Q: What is the target, and where does the binder sit on it?

A: It is a bacterial DUF559 domain-containing protein. The binder, a nanobody, covers a largely hydrophobic patch of helices and a neighbouring loop. All structures and binding changes here are computational predictions, not observations.

Q: The target sequence is: MSKDSIRIRGTNQEIEEAARRLRQELTPAESILWQALRGRQIEGLKFRCQHPVGRFIVDFYCPSVKLVIEVDGGIHDQQQVYDQARTEKLEAFGYRVLRFTNEQVMKDLSAVLEQISKAARSAP

The starting nanobody, numbered sequentially rather than by an antibody scheme, is: QVQLVESGGGVVQPGRSLRLSCAASGFTFDIFSMGWYRQAPGKQRELVASIFIKVDIINYADSVKGRFTISRDNSKNTMYLQMNSLKPEDTAVYYCATLVLRNFRLNEYWGQGTQVTVSS

Computed backbone of the complex, before any changes:
């Protein structure tokens, strides 16, 4: 077991159980976006849903381009500091993070998917 | 050739109802979502209602919740917008639109629009 595997997994049984539970309770916006991302429908890329990345559970994750996608409910406006710290840690591990609101997904899905496609094509 | 044709627009008095239809033809592939958009004079186009077909989720703009109902007849490949309790603010050109995910690409298709005018 490599040190990178241990760090990246960073997960324990509790984190993996939480990820499984979250996959059973997607919000409407998460459900819509997942249905569009799954099955390699966007740029032929494989996305994972509610997946552990280190000690974080991210909404969607594409390992091949290290792209994380988060759908924020807008219900945690006071969480902007937490979200920034979370993003900084993910970026320190080499992940790119795109954030969308529930409203963006529900009302402007084509723009959301175009931004995801553009980010994937721009992967370093 | 893919076509979306709107119908059912017209001029009505406030408080009355209209039913818009959107007939989709030429589709040989799965539609991911269908929706109604509107554009009033001097305003940006806005979403009115949408159906995300594969997850069976319906979304409405706040300004029309409780008054408008979107529905779909899968057997006829037709979408409807039932517009009750119409207000002058609802005056706009109404457009039908679809979103299709095919060949790893996003495709949008739009109708030509139908005018709805609510006035005394």
């Amino acid at each position: 077991m490599s040190k990178d595997s241990i760090r990246i997994r960073g997960t324990n049984q509790e984190i993996e159980e939480a990820a499984r539970r979250l996959r059973q309770e997607l919000t409407p916006a998460e459900s819509i976006l997942w249905q569009a991302l799954r099955g390699r429908q966007i740029e032929g890329l494989k996305f994972r849903c509610q997946h552990p990345v280190g000690r974080f559970i991210v909404d969607f994750y594409c390992p091949s381009v290290k792209l994380v996608i988060e759908v924020d409910g807008g219900i945690h406006d006071q969480q902007q500091v937490y979200d920034q710290a979370r993003t900084e840690k993910l970026e320190a591990f080499g992940y790119r993070v795109l954030r969308f609101t529930n409203e963006q997904v529900m009302k402007d899905l084509s723009a959301v998917l175009e931004q995801i496609s553009k980010a994937a094509r721009s992967a370093p | 050739q893919v076509q979306l044709v709107e119908s059912g627009g017209g001029v009505v008095q406030p408080g009355r109802s209209l039913r818009l239809s959107c007939a989709a033809s030429g589709f040989t592939f799965d539609i991911f979502s269908m929706g109604w958009y509107r554009q009033a004079p001097g305003k940006q186009r806005e979403l009115v209602a949408s159906i995300f077909i594969k997850v069976d989720i319906i979304n409405y703009a706040d300004s029309v919740k409780g008054r408008f109902t979107i529905s779909r007849d899968n057997s006829k490949n037709t979408m409807y917008l039932q517009m009750n309790s119409l207000k002058p603010e609802d005056t706009a050109v109404y457009y039908c639109a679809t979103l299709v995910l095919r060949n790893f690409r996003l495709n949008e298709y739009w109708g030509q629009g139908t005018q709805v005018t609510v006035s005394s």

The first candidate changes serine 50 to arginine and phenylalanine 52 to arginine, both in the binder's CDR2. How does it fare?

A: It scores far below the start, with no reliable pose. Ser50 only grazes target Met106, while Phe52 rests against target Ile32, Met106 and Leu109. Long, charged side chains probably suit that greasy patch poorly.

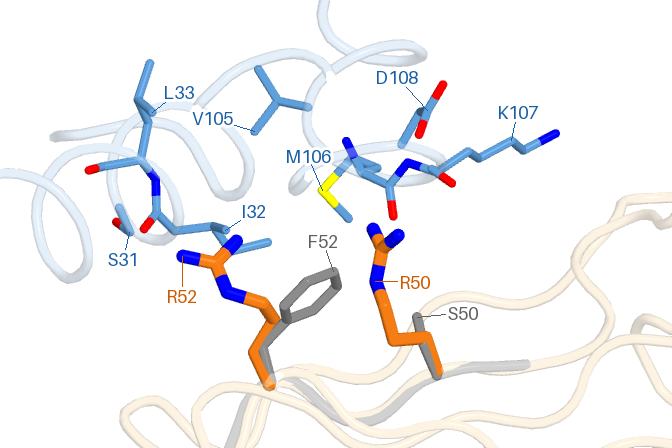
Serine 50 to arginine and phenylalanine 52 to arginine, overlaid on the starting pose, with old side chains gray, new ones orange and target residues, including Ile32 and Met106, blue. Only one of the repeated predictions is pictured each time, with dashes for its possible hydrogen bonds; the text goes by what most predictions agree on, which may be fewer bonds.

Q: What about phenylalanine 32 to isoleucine in CDR1, with phenylalanine 52 to valine?

A: A large predicted loss, with no dependable placement. Binder Phe32 covers target Ile32, Gln35, Ala36 and Leu109, so shrinking both rings may leave their shared patch underfilled.

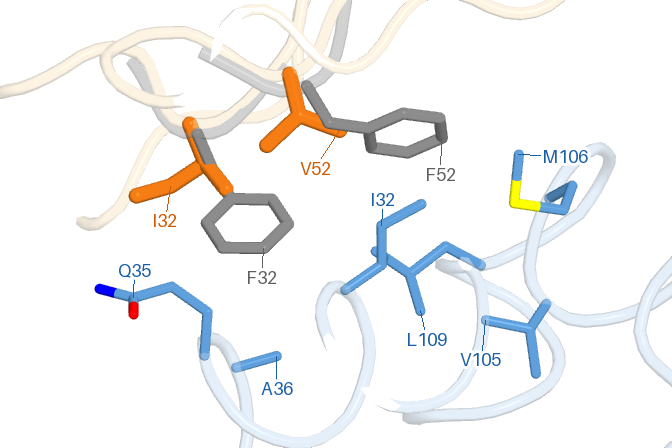
Phenylalanine 32 to isoleucine and phenylalanine 52 to valine, overlaid near target Ile32 and Leu109.

Q: And valine 55 to serine in CDR2, with phenylalanine 104 to isoleucine in CDR3?

A: The modelled interaction gets much weaker, and the pose becomes uncertain. Val55 meets target Gln35, and Phe104 lies along target loop residues Arg40, Gln41, Glu43 and Gly44. Both substitutions remove nonpolar surface, a plausible cause.

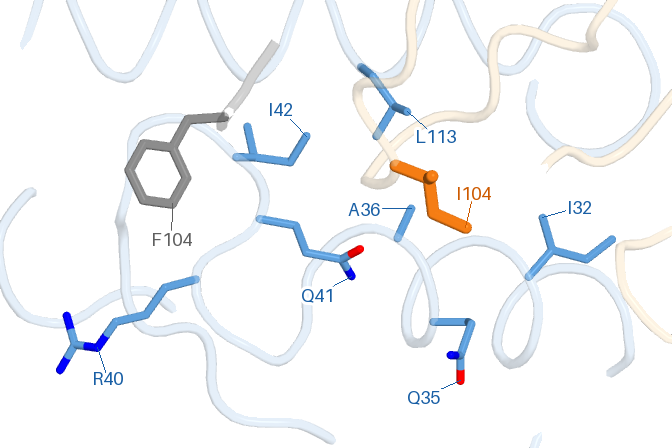
Phenylalanine 104 to isoleucine, overlaid near target Arg40 and Gln41.

Q: Phenylalanine 52 to tyrosine, with valine 55 to histidine?

A: This comes out far behind in the prediction. Both add polarity where nonpolar groups meet the target's helices, but without a trustworthy pose neither can be singled out.

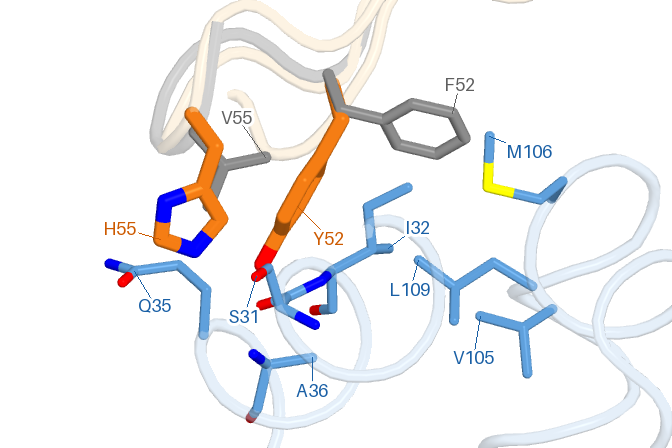
Phenylalanine 52 to tyrosine and valine 55 to histidine, overlaid near target Gln35 and Met106.

Q: How about phenylalanine 52 to leucine and phenylalanine 104 to tyrosine?

A: It scores far below the start and finds no clear placement. Leucine loses the flat ring against the helices, while tyrosine adds a hydroxyl by the target loop. Either could matter.

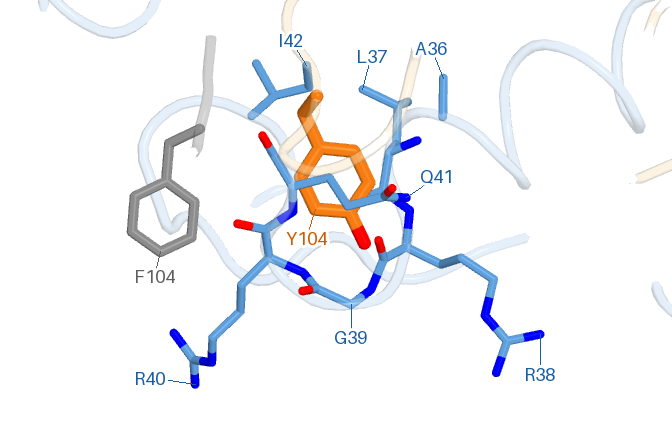
Phenylalanine 104 to tyrosine, overlaid near target Arg40 and Gln41.

Q: Isoleucine 57 to proline in CDR2, with arginine 105 to lysine in CDR3?

A: The predicted loss is large, and the pose unresolved. Ile57 sits against target Pro28 and Ile32, whereas Arg105 only brushes target Gln41. Lysine keeps the charge, so backbone distortion by proline seems the likelier cause.

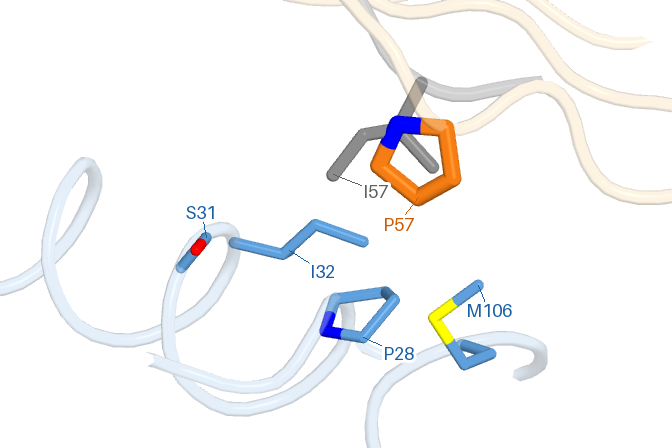
Isoleucine 57 to proline, overlaid near target Pro28 and Ile32.

Q: What of valine 55 to methionine and phenylalanine 104 to serine?

A: The modelled interaction gets far weaker, with no convincing pose. Serine probably cannot cover the target loop as a ring does, and methionine may crowd target Gln35.

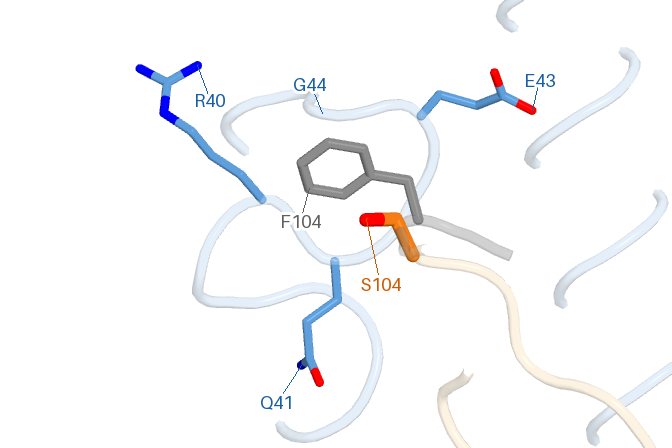
Phenylalanine 104 to serine, overlaid near target Glu43 and Gly44.

Q: Phenylalanine 52 to tryptophan, with isoleucine 57 to leucine?

A: It comes out far behind in the prediction, its placement uncertain. Both positions normally touch target Ile32 and both stay hydrophobic, which suggests that size and shape matter too.

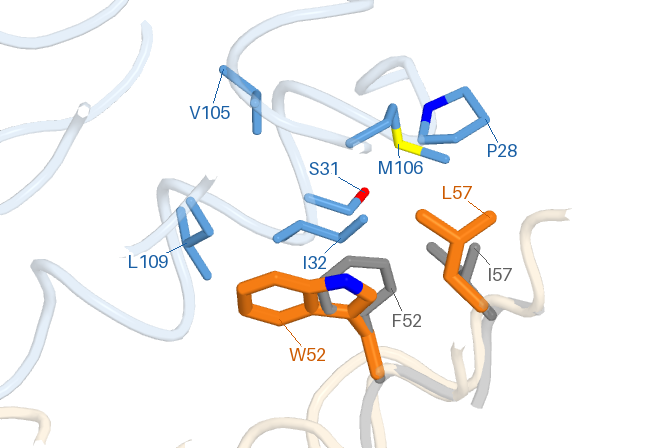
Phenylalanine 52 to tryptophan and isoleucine 57 to leucine, overlaid near target Pro28 and Ile32.

Q: And phenylalanine 52 to isoleucine, with leucine 99 to aspartate in CDR3?

A: A large predicted loss, without a settled pose. Leu99 leans on target Leu109, where burying a charge should be costly, and the Phe52 ring touching that same leucine also goes.

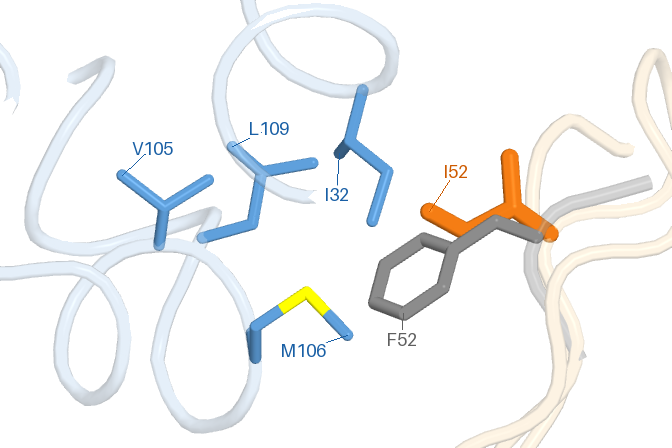
Phenylalanine 52 to isoleucine, overlaid near target Ile32 and Leu109.

Q: What about phenylalanine 52 to tyrosine, with leucine 106 to valine in CDR3?

A: This is a large predicted gain and becomes the running best. Tyr52 stays against target Ile32 and Leu109 and hydrogen-bonds to the backbone of target Met106. Binder Val106 keeps target Leu113 but gives up target Ser110, which Leu99 now reaches, and Phe104 leaves target Gln41. The hydrogen bond or a better-seated CDR3 could be responsible.

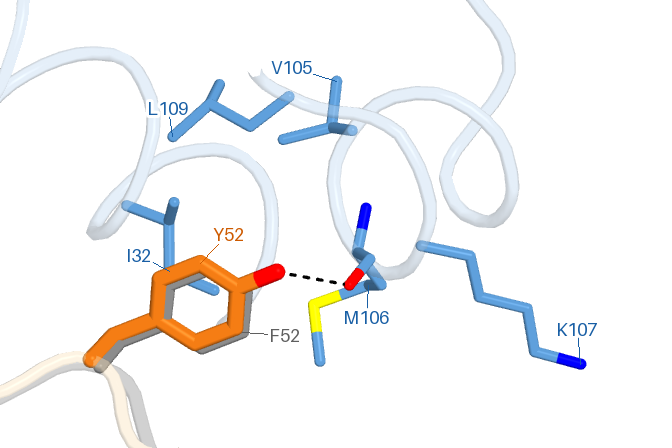
Phenylalanine 52 to tyrosine, beside target Ile32, Met106 and Leu109.

Q: From there, phenylalanine 32 to leucine and tyrosine 52 to tryptophan?

A: It scores far below the running best, with no reliable pose. Leucine offers less surface to target Gln35, Ala36 and Leu109, and tryptophan may be too bulky beside target Met106.

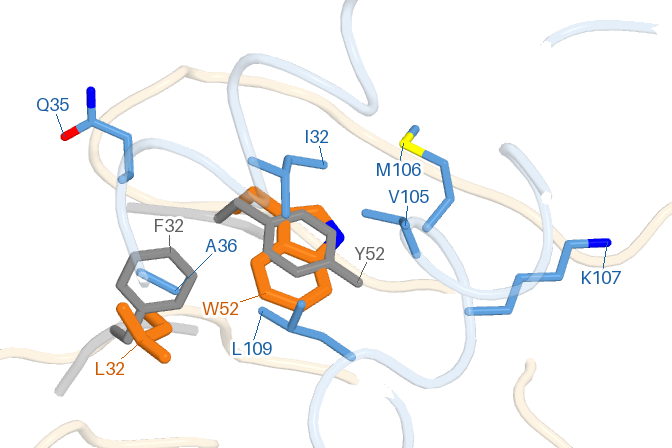
Phenylalanine 32 to leucine and tyrosine 52 to tryptophan, beside target Gln35 and Met106.

Q: Tyrosine 52 to phenylalanine, with arginine 105 to lysine?

A: It comes out ahead in the prediction and is carried forward as the running best. Phe52 trades the hydrogen bond for packing against target Met106, and binder Val106 now reaches target Ser110. Lys105, like arginine, only skims target Gln41. The contacts do not clearly explain the gain, but the hydrogen bond appears dispensable.

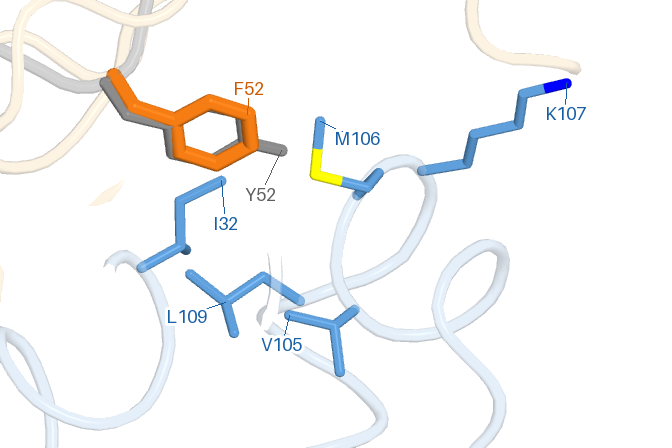
Tyrosine 52 to phenylalanine, beside target Ile32, Met106 and Leu109.

Q: How about phenylalanine 32 to tyrosine and valine 106 to leucine?

A: The modelled interaction gets much weaker, and the binder shifts. Tyr32 keeps target Gln35 and Ala36 but loses target Ile32 and Leu109, while binder Leu106 hardly reaches target Leu113. Binder Lys54 leaves target Gln35, and Leu99 leaves target Ser110. The hydroxyl, the longer leucine or both may unseat the binder.

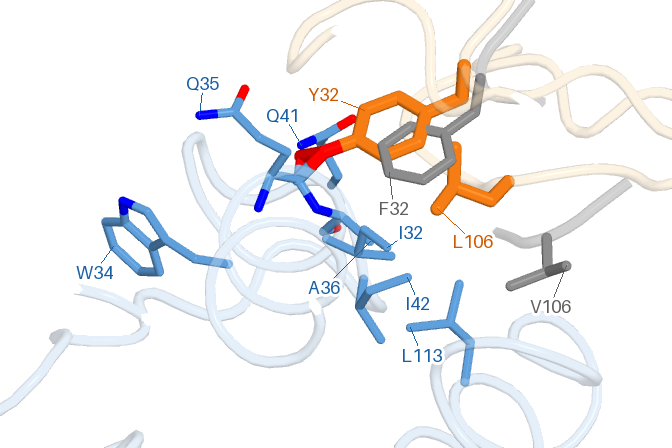
Phenylalanine 32 to tyrosine and valine 106 to leucine, beside target Ala36 and Leu113.

Q: Phenylalanine 32 to leucine, with leucine 99 to asparagine?

A: That is a predicted loss. Leu32 holds target Ala36 and Leu109 but drops target Ile32 and Gln35, and polar Asn99 scarcely meets target Leu109 and Ser110. Like charges also approach: binder Lys105 nears target Arg121, and binder Glu108 nears target Asp108. Thinner packing and repulsion may both contribute.

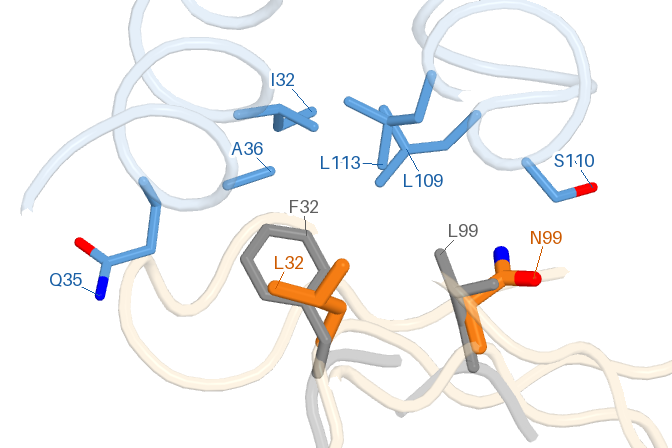
Phenylalanine 32 to leucine and leucine 99 to asparagine, beside target Ala36 and Leu109.

Q: And phenylalanine 32 to asparagine, with phenylalanine 104 to aspartate?

A: It scores far below the running best, with no clear placement. Phe104 lies against target Glu43 and Gly44, sharing a backbone hydrogen bond with the glutamate. Aspartate may repel that residue, while asparagine likely covers the hydrophobic patch poorly.

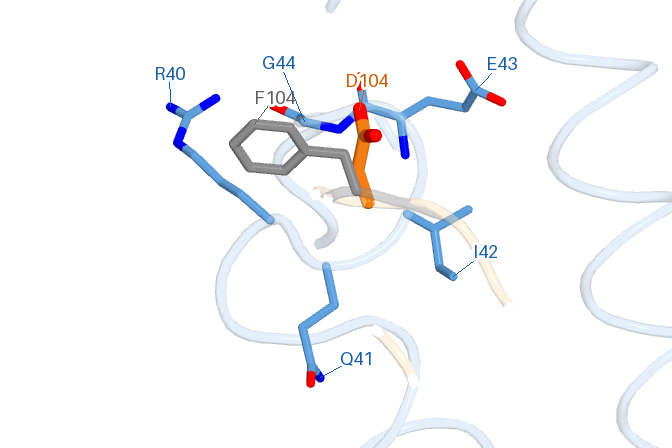
Phenylalanine 104 to aspartate, overlaid near target Glu43 and Gly44.

Q: Leucine 99 to isoleucine, with lysine 105 to aspartate?

A: The predicted loss is large, and the pose uncertain. Different branching could spoil the fit against target Leu109 and Ser110. The charge reversal may matter too, though Lys105's faint contact with target Gln41 does not show how.

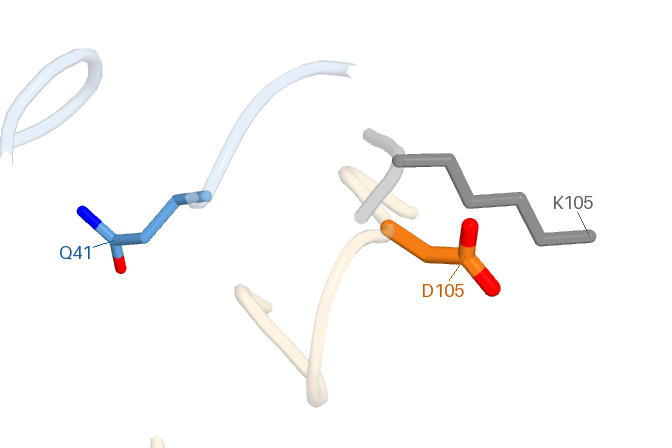
Lysine 105 to aspartate, overlaid near target Gln41.

Q: What of phenylalanine 32 to alanine, with leucine 101 to tyrosine in CDR3?

A: It comes out far behind in the prediction, lacking a dependable pose. Alanine probably leaves a gap over the helices, and tyrosine may not fit where Leu101 meets target Ala36 and Gln41.

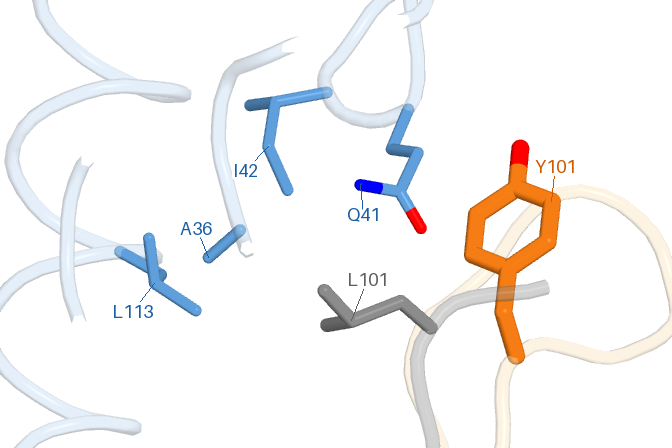
Leucine 101 to tyrosine, overlaid near target Ala36 and Gln41.

Q: Lysine 54 to proline in CDR2, with lysine 105 to arginine?

A: The modelled interaction gets far weaker, with no settled pose. Proline removes the lysine resting on target Gln35 and may bend CDR2. It is the likelier cause, since earlier designs dock with Arg105.

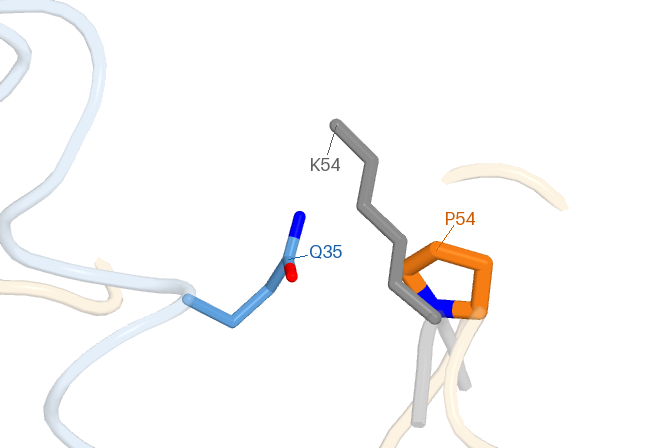
Lysine 54 to proline, overlaid near target Gln35.

Q: Which design ranks highest overall?

A: The one carrying arginine 105 to lysine and leucine 106 to valine: QVQLVESGGGVVQPGRSLRLSCAASGFTFDIFSMGWYRQAPGKQRELVASIFIKVDIINYADSVKGRFTISRDNSKNTMYLQMNSLKPEDTAVYYCATLVLRNFKVNEYWGQGTQVTVSS

It scores far above the start, and its predicted interface is moderately confident.

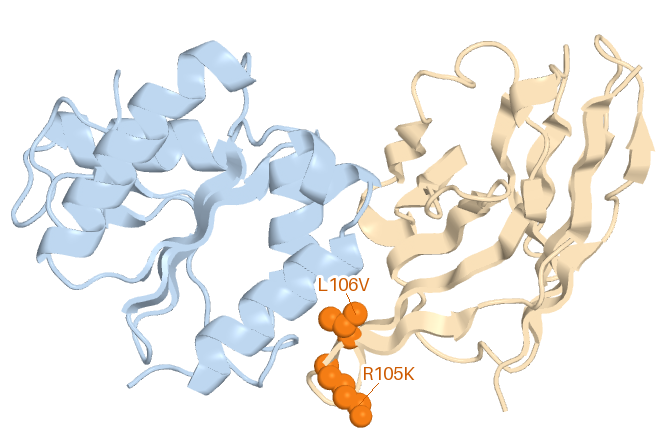
The whole final complex, with the target pale blue, the binder pale orange, and binder Lys105 and Val106 as orange spheres.

Q: What does this target want from a binder?

A: The predictions favor phenylalanines at binder positions 32 and 52 over target Ile32 and Leu109, with tyrosine workable at 52 in one pairing. Around them they favor aliphatic Val55, Ile57, Leu99 and Leu101, with Phe104 along the target loop and compact Val106, alongside Lys105, reaching target Leu113. Binder Asn59 and Glu108 supply hydrogen bonds to the target's Met106 backbone and Ser110, though neither is varied.

Because the substitutions come in pairs, single-position lessons remain inferences. Still, the predictions favor avoiding charge in the hydrophobic patch, smaller replacements for the rings, tryptophan at 52 and proline in CDR2.